Mutating a helical minibinder against a bacterial BON domain-containing protein

The starting design is an 87-residue minibinder that lays two helices against a bacterial BON domain-containing protein.

Target: MLREDFFIQSNVRRILVRSHIDYSELTFGTVRGVVYLQGRLKILGAYSHGASIEDEELGARTLRSLELKIRGIPGVVDIKFQLVNWKKEKGQWTPTEKKE

Starting design: SRKEILEVFAKIEALKDELDRDTDEDFDIAVQIYNLSKAGDSPENRKEIKKLMKKFRKAGKKIKKKEKKLAKLNAELEALEAELAAQ

Predicted complex (target, then binder):
């Protein structure tokens, strides 16, 4: 890992900690300025019962904010989202897991 | 119960506050290593980078230990939420 990638990787971790997410099932890495986010990005919230629409909207806002913050890190060339529970279509984040 | 969910969520929030401080310290070390790496190759810089890398590894271990705790709390929260939804 390049020394610049250490800087980017540490900053990505800091951003994830400050975000309203559970990143325990998320793998994040930096290779030559490209940030990879792989796995499950869960919204950190205690009230999923009766609040599913608000959870989706909060999740979409959180993902958009996360994307903007990571792109703002000096040296970041691109972000590759490889999430199993979210997808981005026409600039909109939507969950992929609706029946569980 | 809703009370148990709120209690676990409060523990999660407290642990994330700890991680926020720890990741700030980790990032500060990473910045120092980066700056020294850009300042040029010298015996003094190599020695200082070696010291900082040791501190960086210790900071990383501290963070990973807390992340393991956080993962357990998140799993507990998920289980409690699933239990409530089944009622």
């Amino acid at each position: 890992m390049l020394r610049e990638d250490f800087f980017i990787q540490s900053n990505v971790r800091r951003i994830l900690v400050r975000s309203h997410i559970d990143y325990s099932e998320l793998t994040f890495g930096t290779v030559r300025g490209v940030v990879y986010l792989q796995g499950r990005l869960k919204i950190l919230g205690a009230y999923s019962h009766g609040a599913s629409i608000e959870d989706e909207e909060l999740g979409a806002r959180t993902l958009r904010s996360l994307e903007l913050k990571i792109r703002g890190i000096p040296g970041v060339v691109d972000i590759k989202f490889q999430l199993v529970n979210w997808k981005k279509e026409k600039g909109q984040w939507t969950p992929t897991e609706k029946k569980e | 119960s809703r009370k148990e969910i709120l209690e676990v969520f409060a523990k999660i929030e407290a642990l994330k506050d700890e991680l926020d401080r720890d990741t700030d310290e980790d990032f500060d070390i990473a910045v120092q290593i980066y700056n020294l790496s850009k300042a040029g190759d010298s015996p003094e810089n190599r020695k200082e980078i070696k010291k900082l890398m040791k501190k960086f590894r210790k900071a990383g271990k501290k963070i990973k230990k807390k992340e393991k705790k956080l993962a357990k709390l998140n799993a507990e929260l998920e289980a409690l939420e699933a239990e409530l939804a089944a009622q």

The binder's first helix follows a target helix, meeting F7, S10, N11, R13, R14, V17 and R18. Its second helix also reaches target R13, along with D22 and Y23 in the adjoining loop. All structures and outcomes here are computed predictions, not measurements. Mutations are always in the binder, and each design is built on and compared with the running best, initially the starting design.

1. D24N and Y34I come together. Binder D24 forms salt bridges with target R14 and R18, while Y34 rests against target E4. For this variant, we'd expect binding to be much weaker than the running best's. No reliable pose emerges. Removing a negative charge beside the arginines is a plausible cause, but the loss of the aromatic ring could also matter.

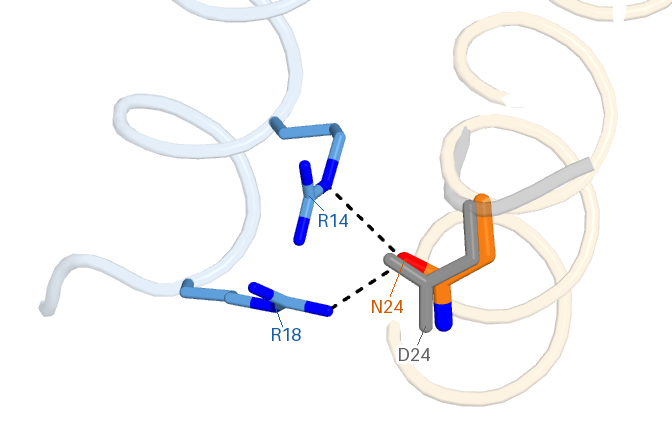
D24N beside target R14 and R18, with the old side chain gray, the new one orange and target residues blue. These views use one predicted model apiece and draw its polar contacts as dashes; a bond that most other predictions lack is treated as absent in the text.

2. T23S is paired with I49V. Binder T23 packs against target R13 and R14, and I49 grazes target R3. The pair is predicted to reduce affinity. The binder's placement becomes uncertain. Each mutation removes a methyl group, so thinner packing may be responsible, though neither can be singled out.

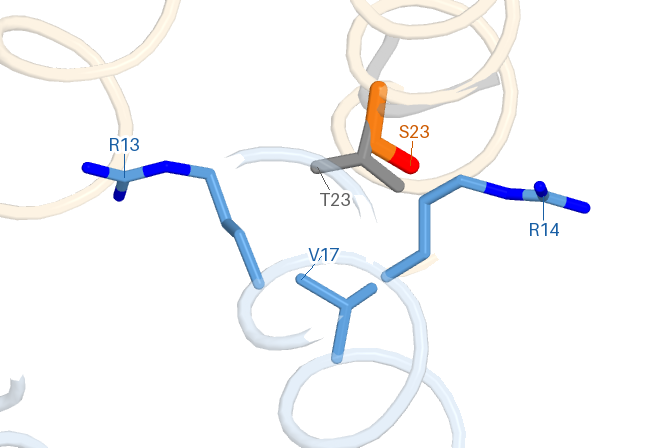
T23S with target R13, R14 and V17.

3. F27D and S37Y change a ring lying across target F7, S10, N11 and R14 and a serine touching target R3. Against the running best, this design likely loses on binding by a wide margin. The model finds no convincing pose. Aspartate would cover that patch poorly and tyrosine might crowd the target, but their effects are entangled.

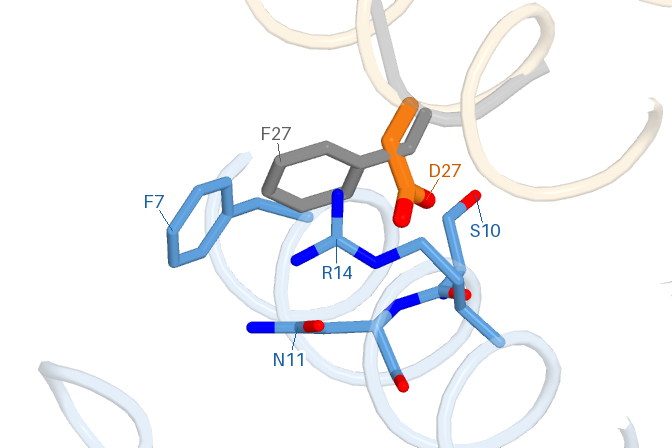
F27D, overlaid on the earlier design's pose, with target F7, S10, N11 and R14.

4. F56Q and N74R both fall in the second helix. Binder F56 only brushes target S10, while N74 hydrogen-bonds to and packs against target D22. Under these mutations, the interface is predicted to become much stronger. Q56 hydrogen-bonds to S10, and R74 makes a salt bridge with D22. The pose shifts, bringing binder T23 onto target V17 and parting binder K16, S37 and M53 from the target's S19 backbone, R3 and F6, respectively. Both new side chains seem suited to their polar partners, though the credit cannot be divided. This becomes the running best.

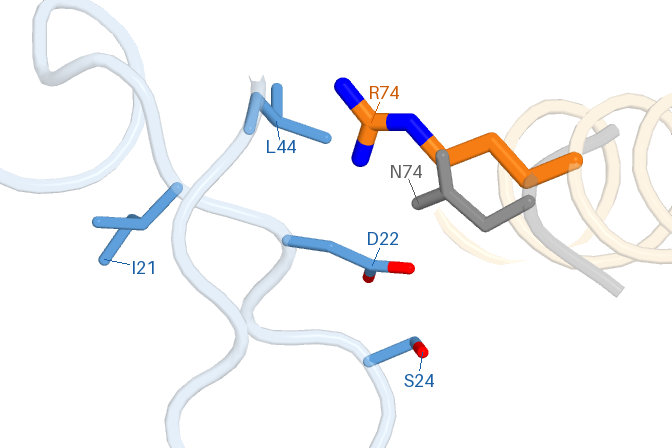
N74R with target I21, D22, S24 and L44.

5. I63Y replaces an isoleucine that packs against target R13. Once it is in the sequence, predicted affinity is lower. The tyrosine keeps that packing and adds a hydrogen bond to R13, while binder L19 settles against target V17. These gains leave the decline unexplained.

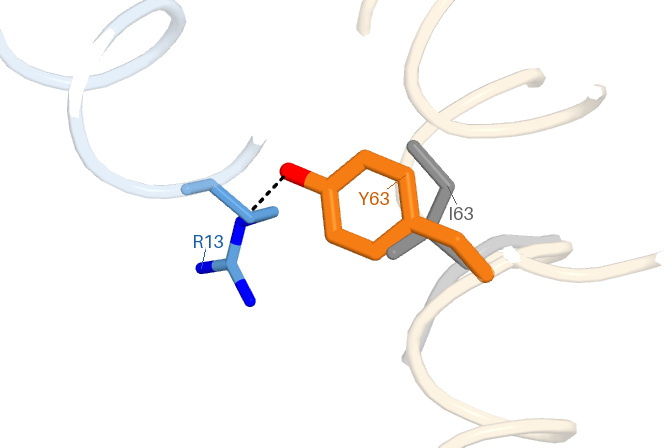
I63Y beside target R13.

6. A71Q lengthens a residue that scarcely reaches target S24. With this mutation, binding would probably be compromised. The glutamine packs against S24 without a hydrogen bond, so it may pay for confining a flexible polar group and get little back.

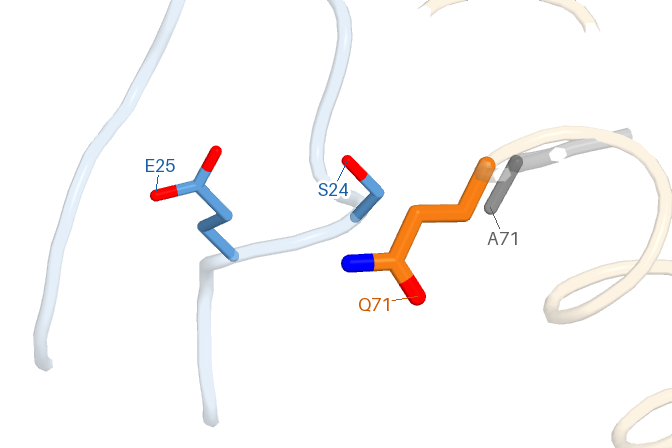
A71Q with target S24 and E25.

7. L19R changes a leucine that now only skims target V17. We'd expect far weaker binding than the running best's. The arginine packs on V17, but the salt bridges from binder D20 to target R18 and binder E67 to target R13 disappear. Binder D26 pairs with R13 instead, and binder T23 moves from R13 to R14. Added positive charge near these target arginines may be unsettling their partnerships.

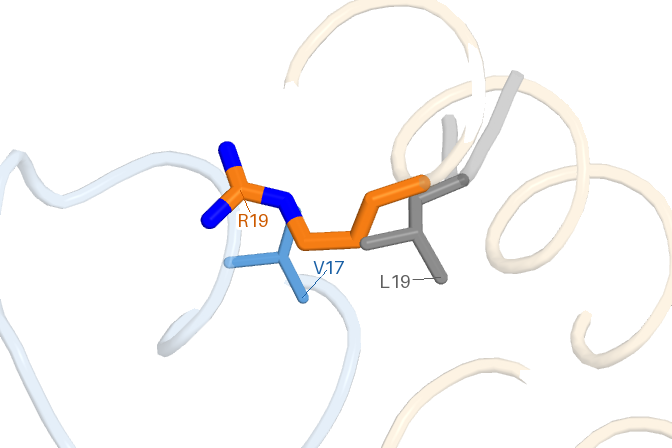
L19R beside target V17.

8. E67R alters a glutamate that forms a salt bridge with target R13 and both hydrogen-bonds to and packs against target Y23. This is predicted to be a strongly affinity-reducing change. No dependable pose results. Reversing the charge presumably replaces attraction to R13 with repulsion.

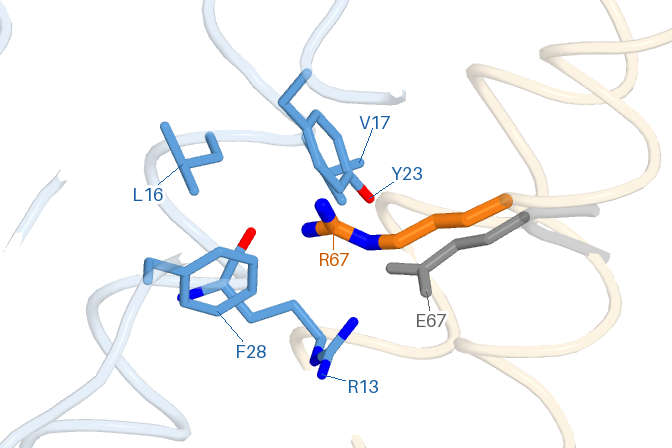
E67R, overlaid on the earlier design's pose, with target R13, L16, V17, Y23 and F28.

9. E67L offers a hydrophobic side chain in place of the same glutamate between target R13 and Y23. It likely loses heavily to the running best on binding. The pose is again unresolved. Leucine can make neither the salt bridge nor the hydrogen bond, which suggests that repulsion was only part of arginine's problem.

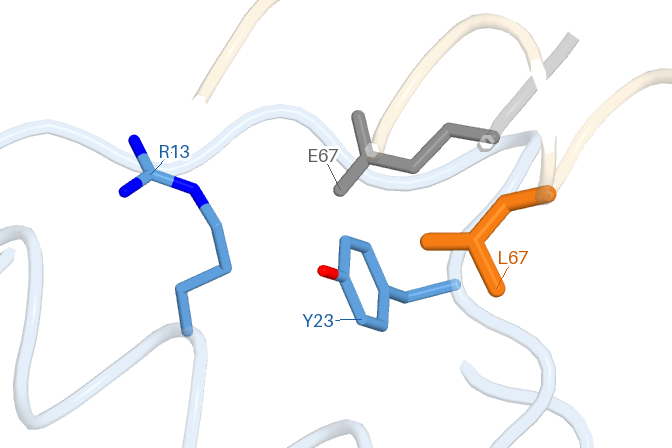
E67L with target R13 and Y23.

10. F27E, on its own, replaces the ring covering target F7, S10, N11 and R14. The modelled interface becomes much weaker. The binder has no well-defined placement. Although R14 is nearby, this position seems to need nonpolar surface, and burying a carboxylate beside F7 would be costly. That fits the earlier design containing F27D.

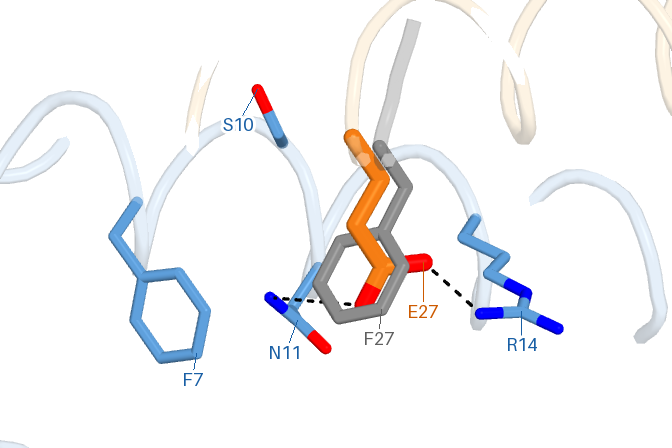
F27E with target F7, S10, N11 and R14.

11. A30L enlarges an alanine that sits against target F7. With leucine in place, computed affinity is far lower. No trustworthy pose is found. The helices probably approach too closely here to admit a branched side chain, even a hydrophobic one.

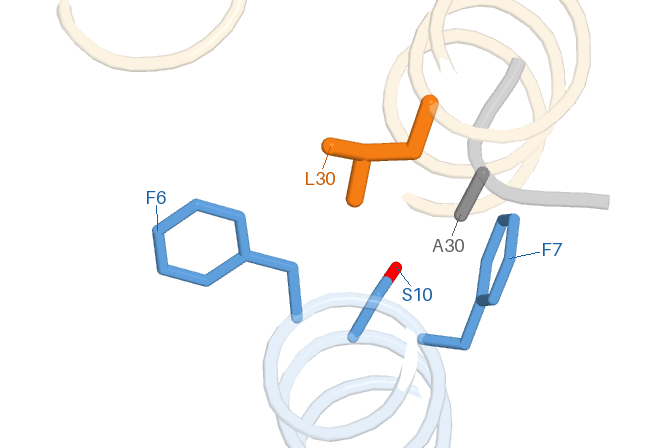
A30L with target F6, F7 and S10.

12. E67D keeps the charge of the glutamate that engages target R13 and Y23 but shortens it by a methylene. Binding would probably be severely compromised. Once more the pose is uncertain. Taken with the arginine and leucine variants, this suggests the site needs both a carboxylate and glutamate's reach.

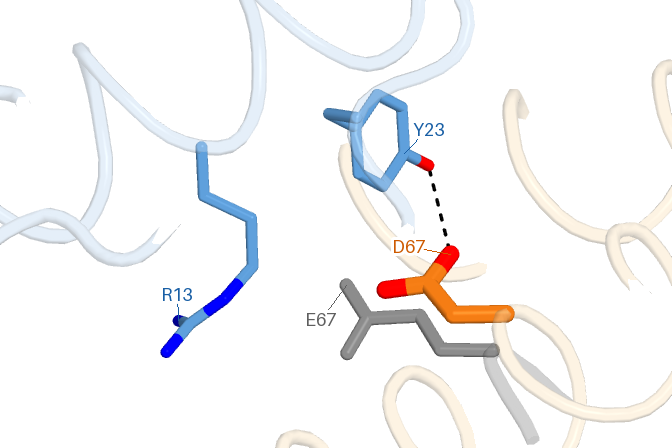
E67D with target R13 and Y23.

13. F27M puts a flexible, sulfur-containing chain where the ring meets target F7, S10, N11 and R14. We'd expect binding to be stronger than the running best's. Methionine keeps the same partners, so the contacts alone don't account for the gain. It may mould itself to the surface better while retaining the nonpolar character that the acidic replacements lacked. F27M is carried forward.

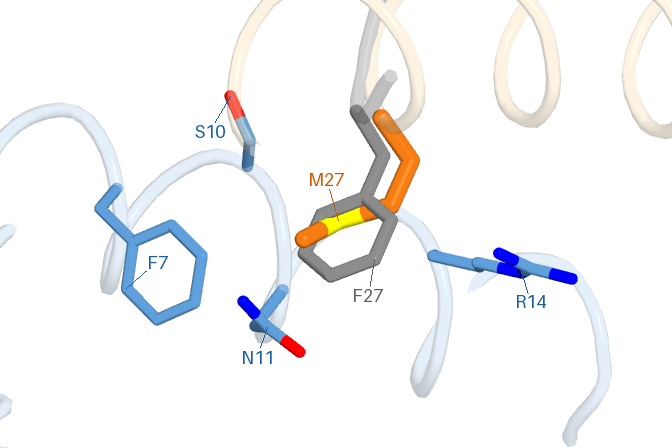
F27M with target F7, S10, N11 and R14.

14. D20P and D24S replace aspartates that form salt bridges, binder D20 with target R18 and binder D24 with target R14 and R18. Together they are predicted to cut affinity sharply. P20 packs on target V17 and hydrogen-bonds to R18 through its backbone. S24 of the binder also hydrogen-bonds to R18, and binder S37 to target R3. These neutral contacts probably cannot make up for the lost charges, and proline may also distort the helix.

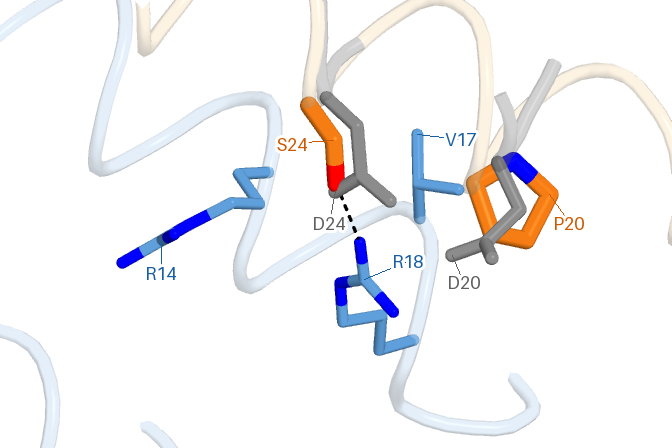
D20P and D24S with target R14, V17 and R18.

15. D26N neutralizes an aspartate that hydrogen-bonds to target S10. Against the running best, it likely loses badly on binding. The asparagine gives up that bond and packs on target F6. Binder L19 gains contact with target V17 and binder R74 with the target's I21 backbone, but binder T23, D24 and M27 disengage from target R13, R18 and R14, respectively. The carboxylate may help hold the first helix in register.

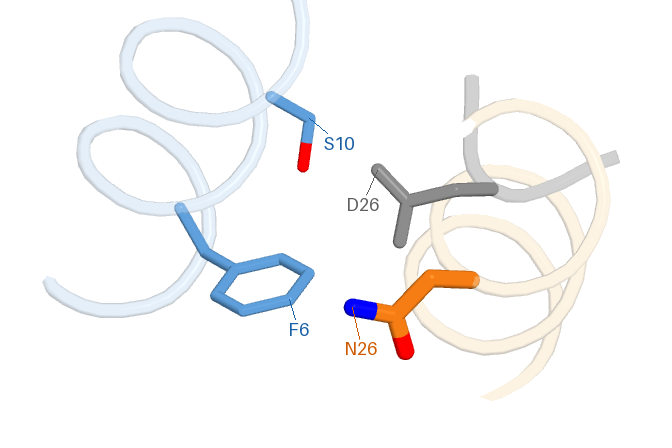
D26N with target F6 and S10.

16. D20E lengthens the aspartate that pairs with target R18. Under this mutation, the interface is predicted to become stronger. E20 packs against R18 and hydrogen-bonds to it through the binder backbone, in place of the salt bridge. Binder T23 gains a hydrogen bond to R18 and packing on target R14, while binder R74 loses its salt bridge to target D22. Closer packing around R18, with the negative charge retained, may outweigh the lost ion pairs. This is the new running best.

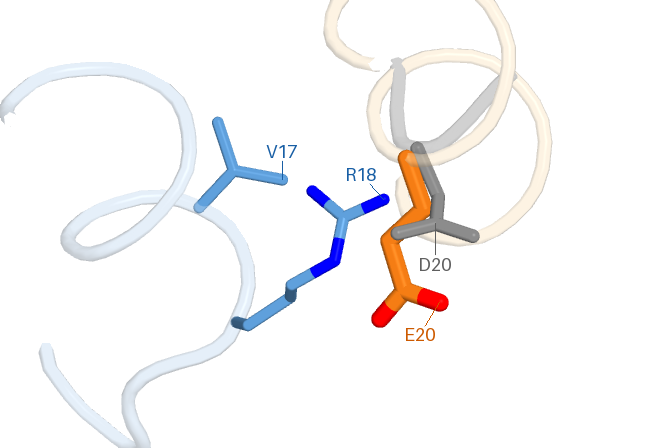
D20E with target V17 and R18.

17. T23F comes with E78V. Binder T23 packs on target R13 and R14 and hydrogen-bonds to R18, while E78 now has no consistent target partner. With both in the sequence, predicted affinity is far lower. F23 packs on target R13, R14 and V17 and makes a backbone hydrogen bond to R14, while V78 just grazes target L44. The pose shifts: binder E20 swaps its backbone bond for salt bridges with R14 and R18, and binder A30 meets target F6, but binder D24 loses R18 and M27 loses target N11. The ring may be too bulky, although E78V could contribute.

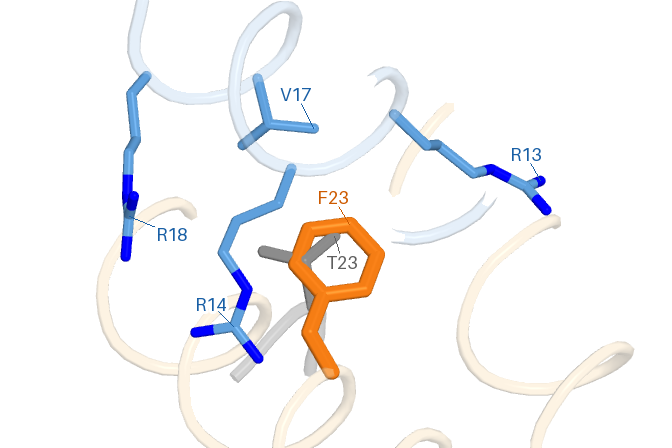
T23F with target R13, R14, V17 and R18.

The best design overall is design 16, which carries D20E, F27M, F56Q and N74R. Its modelled interface is confidently placed, and it is predicted to bind much more strongly than the starting design.

Final design: SRKEILEVFAKIEALKDELERDTDEDMDIAVQIYNLSKAGDSPENRKEIKKLMKKQRKAGKKIKKKEKKLAKLRAELEALEAELAAQ

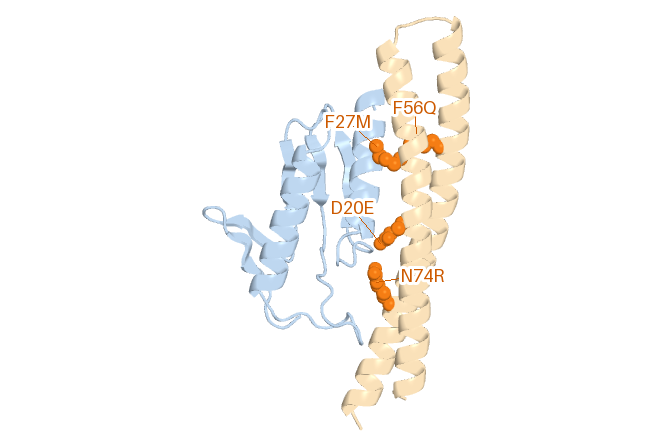
The final complex, with the target pale blue, the binder pale orange and side chains that differ from the start as orange spheres.

Against this target, the predictions favor acidic side chains of the right length along its arginine-rich helix. Binder position 67 wants glutamate for target R13 and Y23, position 26 wants aspartate for target S10, and position 20 prefers glutamate to aspartate beside target R18. Aspartate at 24, facing target R14 and R18, and threonine at 23 look worth keeping, though both were changed only alongside other mutations. Near target F7, the predictions favor methionine at binder position 27 and a small alanine at 30. Glutamine at 56 and arginine at 74, facing target S10 and D22, are favored as a pair. They argue against positive charge at binder positions 19 or 67, an acid at 27, and the larger side chains tried at 30, 63 and 71, even where these add a contact.